A surface that mixes oily side chains with acidic ones poses a chemical problem: a binder must cover the hydrocarbon without stranding charges away from water. The site here, on a Uma2 family endonuclease from Streptosporangiales, was such a surface, and the binder was a 77-residue miniprotein. All structures and binding outcomes below were predicted by computer, not measured.

Target: MMAALPDDYWLLSIRQQPEQMTAAEYEALPEDISKMIEIVDGYVVFCESPTREHQKAGLRLVTLIERHARSAMKRGHDCLDANIDVDLRIRDIPLSNRRPDVILYRCIDRGDRLRPEHALLVVEIVSPGSETQDTMDKLAEYAKAGIPHYWIARLDDTGVSLIQLYQIDPATLLYKHTGTVMKAEAGGPPEISVPIPITVDWAALEY

Starting binder: MKKWQYIEEDLKVGKKEFKLRMLLAFKGDKVSIFAIVFQTDVPKGSGSELEISVKVEEEELDKALEEIKKKVEEFEK

Computed backbone of the complex, before any changes:
Amino acid sequence: MMAALPDDYWLLSIRQQPEQMTAAEYEALPEDISKMIEIVDGYVVFCESPTREHQKAGLRLVTLIERHARSAMKRGHDCLDANIDVDLRIRDIPLSNRRPDVILYRCIDRGDRLRPEHALLVVEIVSPGSETQDTMDKLAEYAKAGIPHYWIARLDDTGVSLIQLYQIDPATLLYKHTGTVMKAEAGGPPEISVPIPITVDWAALEY
Amino acid sequence: MKKWQYIEEDLKVGKKEFKLRMLLAFKGDKVSIFAIVFQTDVPKGSGSELEISVKVEEEELDKALEEIKKKVEEFEK
Repeated sequence: MMAALPDDYWLLSIRQQPEQMTAAEYEALPEDISKMIEIVDGYVVFCESPTREHQKAGLRLVTLIERHARSAMKRGHDCLDANIDVDLRIRDIPLSNRRPDVILYRCIDRGDRLRPEHALLVVEIVSPGSETQDTMDKLAEYAKAGIPHYWIARLDDTGVSLIQLYQIDPATLLYKHTGTVMKAEAGGPPEISVPIPITVDWAALEY
Repeated sequence: MKKWQYIEEDLKVGKKEFKLRMLLAFKGDKVSIFAIVFQTDVPKGSGSELEISVKVEEEELDKALEEIKKKVEEFEK
């Protein structure tokens, strides 16, 4: 018997009309809760739990991107970093906070919050059968935030099978679809030139 | 108008101690609920853990909460 859980508390508390979540309220949530949500204009959006394949693809992609970021820095690029599932603070008021699958960004100091002005590239990973509405909503949001590059990485049975490339038009704050690179049996790996040179080694992006 | 509710409760069942964390988010006529219950009288990661994720119509909220309560009660076993 669950005597510690009062019946009336749940009902009374939940029937109140909730308000938009503030940055302070989001930061007060424990991580095992906050990692499950994104915030759009103060409104909570639950994230779907990632599959093992989705998580593996994220690892593969961030490894590829980080390796090329290191190469770019050796050639003179300013400090770059890459990460997975970290908070990207789109706006403080009203709160908008996303957790992109992969992000490439200019290095920030410890304790600083990752913001769109630091981001060079955001990648969203899409599994077969996933709804595309969320992907397009994020595309519009990241473009409005001025993030220069956005990728949609799509999975098949072997791993990442194609990447759709988008680049911001700074005059309109809309993305333009600039290309798609696809896994092929013949020819060399595709080359992506922006935001940094990346050779897409499809074998490295396999599960 | 608020669009979310967070609930955190400490639970004690016999000598075992648990924590309930539950987030509700309201969007349109639907409510999404995420709940986690985990044992706190053992080292983190060594005890059992219950996760519940449901999405229901707002008018079904009371029923969904009763079902969650039942699952939490069974988890203590």

Three binder strands and a helix met the target. Each design made two swaps in the template, meaning the best binder so far. Swapped residues always belong to the binder, and the residues they touch belong to the target.

The first design combined W4L and F34L. Trp4, on the first strand, had touched Gln20, Met21, Glu25 and Val44, while Phe34, on the third, covered Ile33, Met36 and Phe46. The prediction was a large regression from the template. No reliable binding arrangement emerged, perhaps because two leucines could not fill the space left by two aromatic rings.

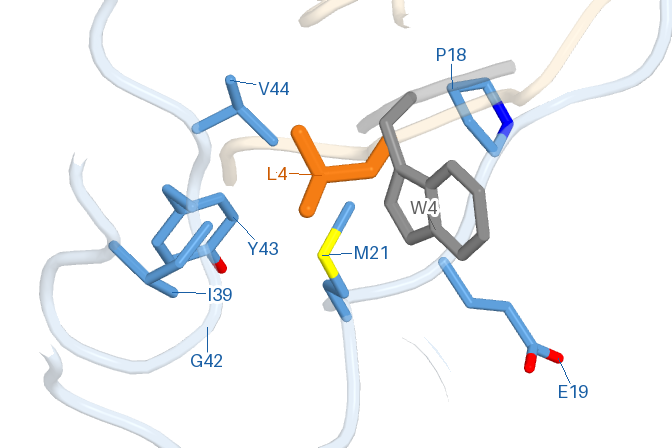
W4L laid onto the earlier pose near target Met21, Tyr43 and Val44, with the old side chain gray, the new one orange and target residues blue. Each close-up shows one of several predicted models, with close polar atoms joined by dashes; the text goes by what most predictions agree on, which may be fewer bonds.

W4L was next paired with Y6L, replacing a first-strand tyrosine that lay against Leu29, Pro30 and Ile33. These swaps likely made a looser binder. The binder shifted, with Leu4 touching Met21, Leu29 and Phe46, and Leu6 only Ile33. The smaller side chains apparently covered this nonpolar patch less well.

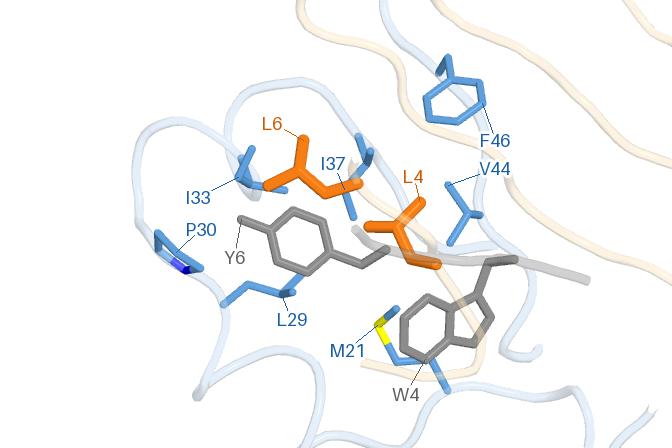
W4L and Y6L with target Met21, Leu29, Pro30, Ile33 and Phe46.

K12I changed a first-strand lysine with no lasting target contact, and L20Y a second-strand leucine resting on Leu5 and Trp10. According to the model, binding was essentially unaffected, and the template stayed. Ile12 found no partner, and Tyr20 kept Leu5 but lost Trp10, suggesting that a ring offered no advantage here.

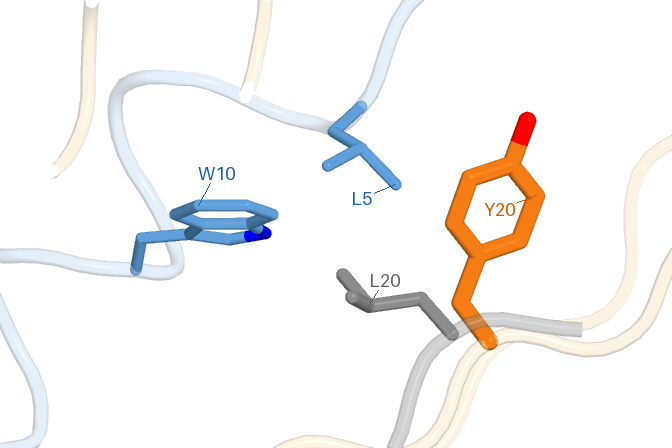
L20Y with target Leu5 and Trp10.

Another design joined I36L, where the third strand grazed Asp32 and Ile33, with E76N, at a helix position clear of the target. Binding was expected to be little different, so neither swap was kept. Leu36 settled against Asp32, but hydrocarbon probably gains little beside a carboxylate, and Asn76 remained out of contact.

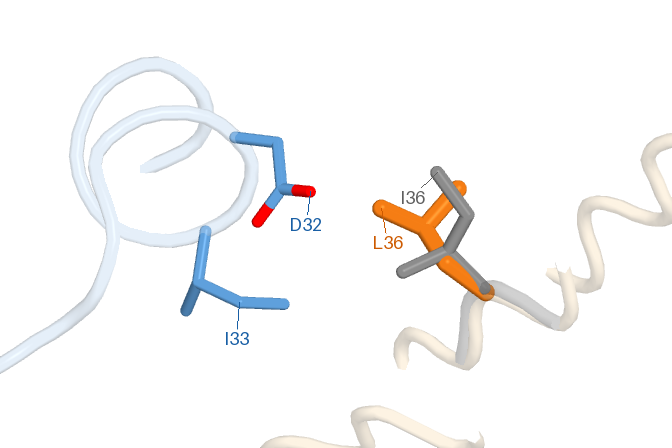
I36L with target Asp32 and Ile33.

K3L and Y6M replaced the first-strand lysine that leaned on Tyr43 and the tyrosine over Leu29, Pro30 and Ile33. Versus the template, this was probably the weaker binder. Leu3 kept Tyr43 and added a backbone hydrogen bond with Glu19, but Met6 lost Leu29. A flexible chain may have been a poor substitute for the flat ring.

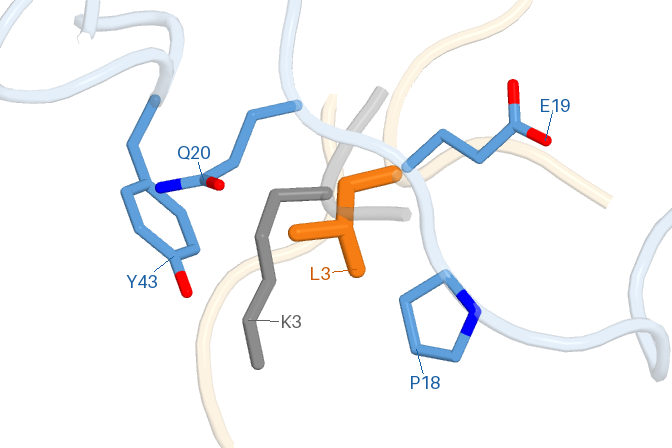
K3L with target Glu19 and Tyr43.

K3G removed that same lysine from Tyr43, while V13S changed a first-strand valine without a steady partner. The pair was a predicted improvement and became the template. Gly3 only brushed Pro18 and Glu19, and the binder's Ser13 made no lasting contact, but neighboring Trp4 gained a backbone hydrogen bond with Pro18. Glycine's flexibility may have let the strand approach this target loop, although the credit cannot be divided between the swaps.

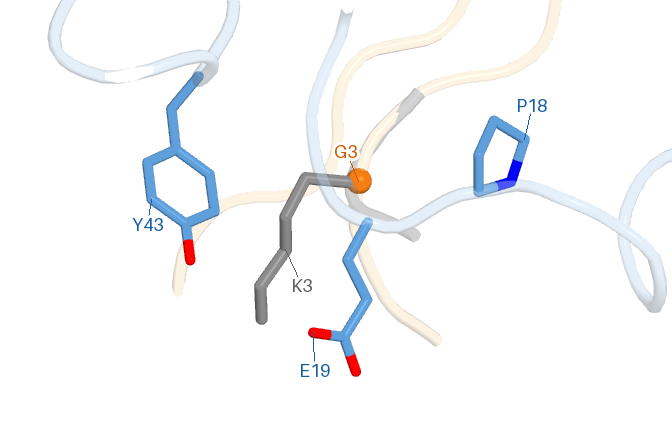
K3G with target Pro18, Glu19 and Tyr43.

In the new template, Trp4 hydrogen-bonded to the backbones of Pro18 and Gln20 and also touched Met21, Glu25 and Val44. W4M replaced it, and F34I replaced the ring over Ile33, Met36 and Phe46. The result was likely a much looser binder. The model could not place it with confidence, consistent with these positions needing broad surfaces as well as hydrophobicity.

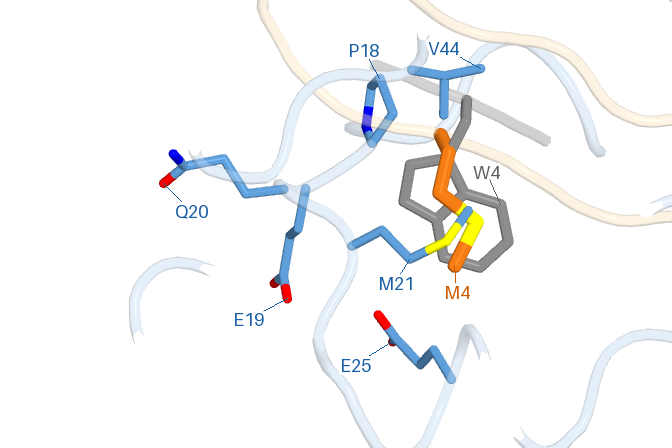
W4M with target Pro18, Gln20, Met21, Glu25 and Val44.

W4V changed the same tryptophan, alongside Q5Y at a first-strand glutamine touching the target's Ser13 and Ile14. According to the model, binding decreased sharply. No dependable pose was found. Valine suits strands, but it lacks both the reach and the hydrogen-bonding nitrogen of tryptophan's ring.

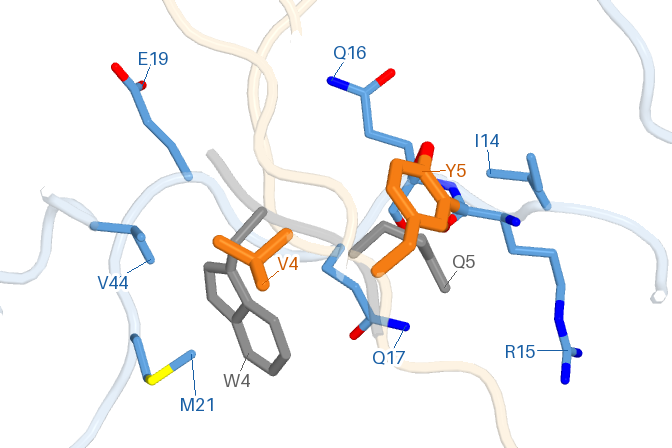
W4V and Q5Y with target Ile14, Gln17, Met21 and Val44.

Q5Y was also tried with K12W, again altering the neighbor of target Ser13 and Ile14 and the unengaged lysine. Binding was expected to be weaker. Tyr5 touched Ile14, Arg15 and Gln17, while Trp12 found no steady partner. These contacts do not explain the loss, but they show that added bulk need not help.

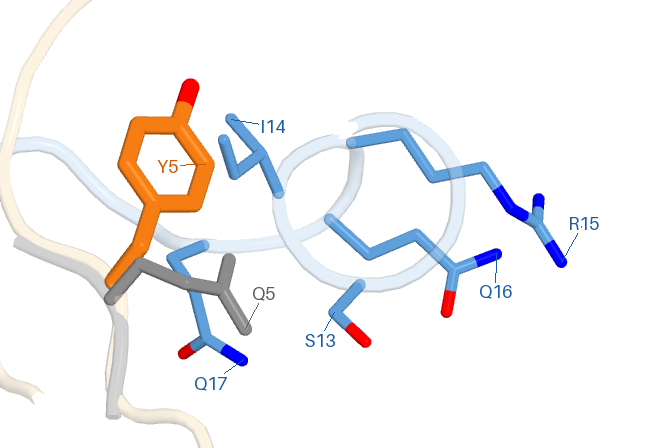
Q5Y with target Ser13, Ile14, Arg15 and Gln17.

Y6M returned to the tyrosine on Leu29, Pro30 and Ile33, now with L20I at a leucine that only skimmed Trp10. Versus the template, this was probably the poorer binder. Met6 kept the same neighbors, Ile20 had none, and the binder's Trp4 lost its hydrogen bond to Gln20. Tyrosine's rigidity may have helped position the whole strand.

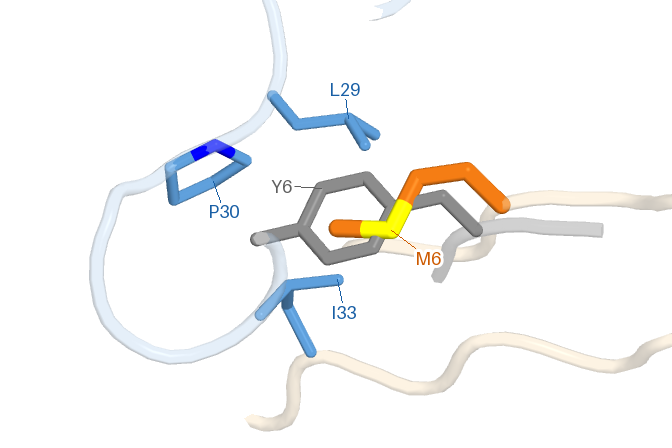
Y6M with target Leu29, Pro30 and Ile33.

L23Y altered a second-strand leucine nestled among Ile33, Ile37 and Phe46, and L65I a helix leucine on Trp10. The prediction was a steep regression, with no trustworthy pose. Tyrosine may have crowded a snug nonpolar spot, or isoleucine's branching near the backbone may have disturbed the helix.

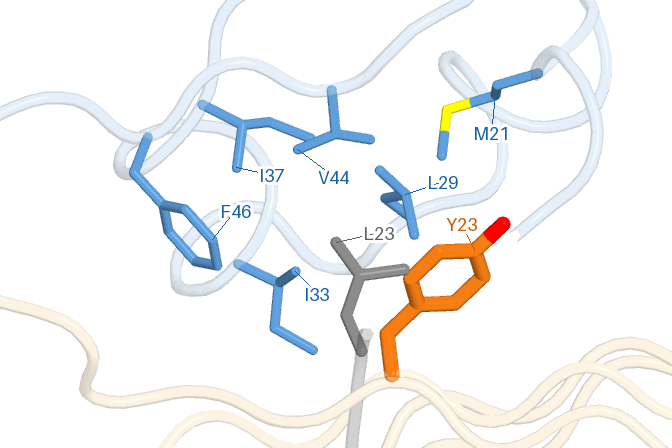
L23Y with target Ile33, Ile37 and Phe46.

W4A trimmed the tryptophan spanning Pro18, Gln20, Met21, Glu25 and Val44, while E76W enlarged the unengaged helix glutamate. Together they likely loosened binding greatly. In a shifted pose, Ala4 touched Val44 and formed a backbone hydrogen bond with Glu19, and Trp76 made no steady contact. A methyl group presumably could not replace the ring, and a tryptophan away from the interface offered no compensation.

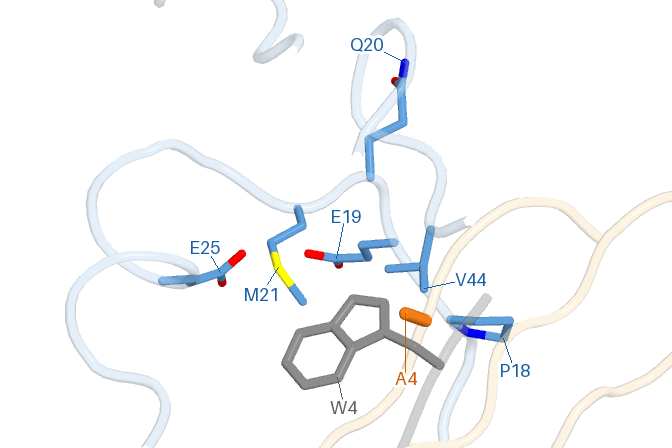
W4A with target Pro18, Glu19, Gln20, Met21 and Val44.

S13V restored valine at a binder position without a lasting partner, and D62E lengthened a helix aspartate that grazed the target's Leu11. According to the model, binding fell substantially. The binder adopted a different pose, with neither new residue in steady contact. Local contacts leave this result unexplained.

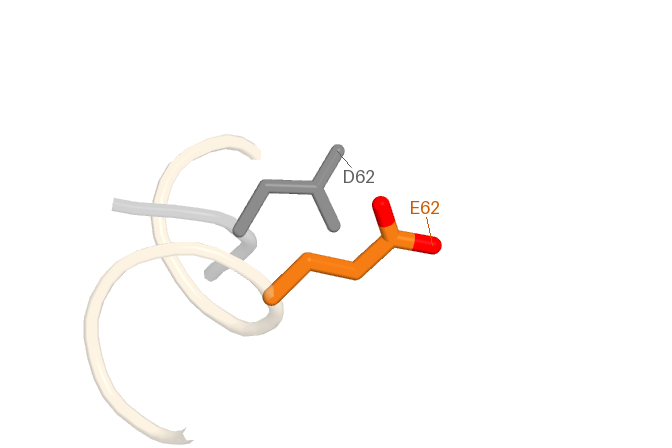
D62E with the old binder laid onto the new pose and no target residue near enough to draw.

K2N changed a first-strand lysine beside Glu19, and S32Q a third-strand serine on Phe46. Binding was expected to be tighter, and this design became the template. Asn2 and Gln32 kept those partners, while a shift brought the binder's Met22 against Tyr9 and drew its Leu24 and Phe26 off Ile14. Glutamine's longer chain may have covered Phe46 better, but neither swap was tested alone.

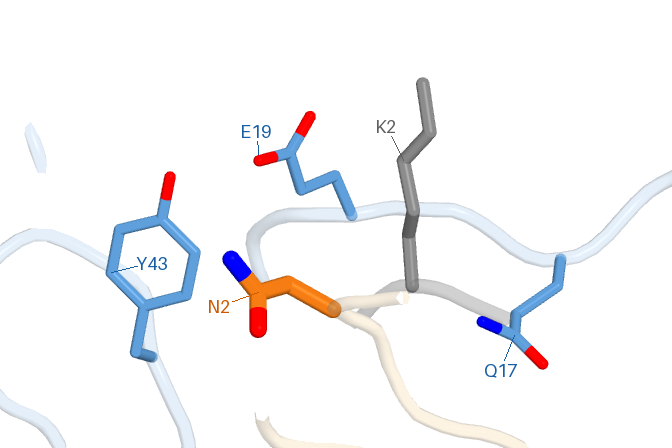
K2N with target Gln17, Glu19 and Tyr43.

Q32V replaced that glutamine on Phe46, and K69N a helix lysine that touched Leu5 and formed a salt bridge with Asp7. Versus the template, this was probably the weaker binder. Val32 still met Phe46, but Asn69 touched only Ala4, and the binder's Met22 left Tyr9. Losing the charge pair is a plausible cause, though the shorter side chain at 32 may have contributed.

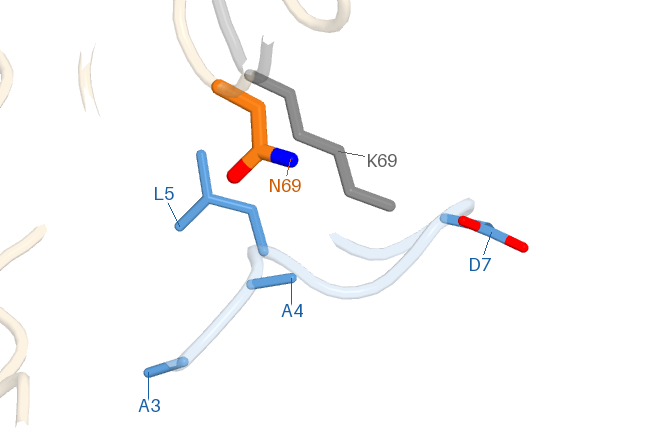
K69N with target Ala4, Leu5 and Asp7.

G3K restored lysine where glycine brushed Pro18 and Glu19, and Q5M replaced a glutamine that now barely reached Leu12. The prediction was a regression from the template. Lys3 met Gln17 and Glu19, and Met5 met the target's Ser13, Ile14 and Gln17, but the binder shifted and its Asn2 lost Glu19. The added contacts may have come at the expense of a better overall fit.

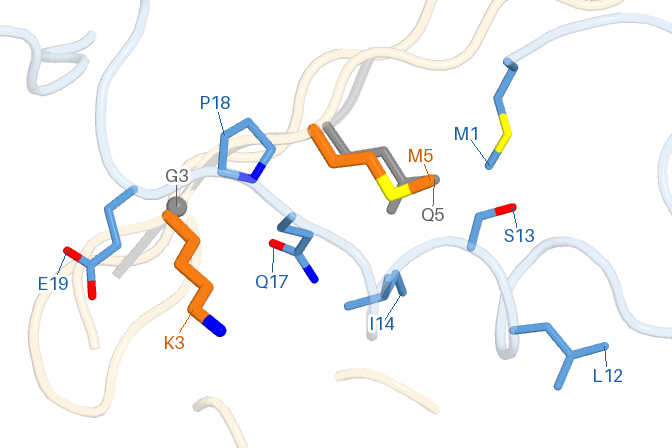
Q5M and G3K with target Ser13, Ile14, Gln17 and Glu19.

The best design overall carried K2N, K3G, V13S and S32Q. It was predicted to bind far better than the start, with a confidently modelled interface.

Final binder: MNGWQYIEEDLKSGKKEFKLRMLLAFKGDKVQIFAIVFQTDVPKGSGSELEISVKVEEEELDKALEEIKKKVEEFEK

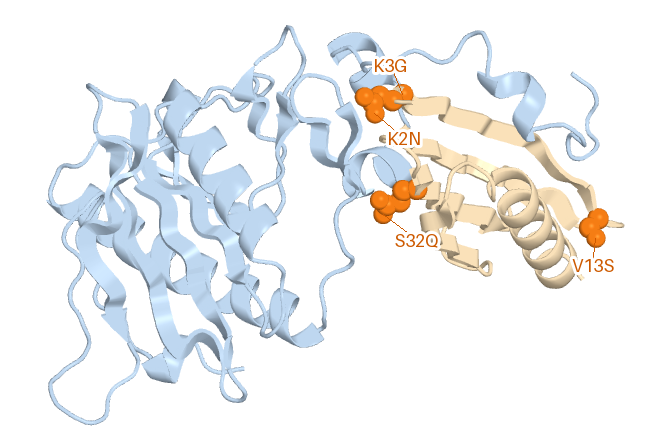
The whole final complex, with the target pale blue, the binder pale orange and side chains that differ from the start as orange spheres.

For this target, the predictions favor a broad nonpolar strand face. Binder Trp4 covered target Met21 and Val44 and hydrogen-bonded to the neighboring loop, and Tyr6 covered Leu29, Pro30 and Ile33. Leu23, Ala25 and Phe34 surrounded target Phe46. At the margins, binder Arg21 and Lys69 supplied positive charges for target Asp32 and Asp7. The preferred designs also brought in glycine at 3 with serine at 13, and asparagine at 2 with glutamine at 32.

Because the swaps came in pairs, single assignments remain inferences, firmest for the repeatedly tested Trp4 and Tyr6. The predictions argue against replacing the aromatic rings at 4, 6 and 34 with aliphatic chains and, more tentatively, against enlarging Leu23, removing the charge at 69 or putting bulky nonpolar residues at 5.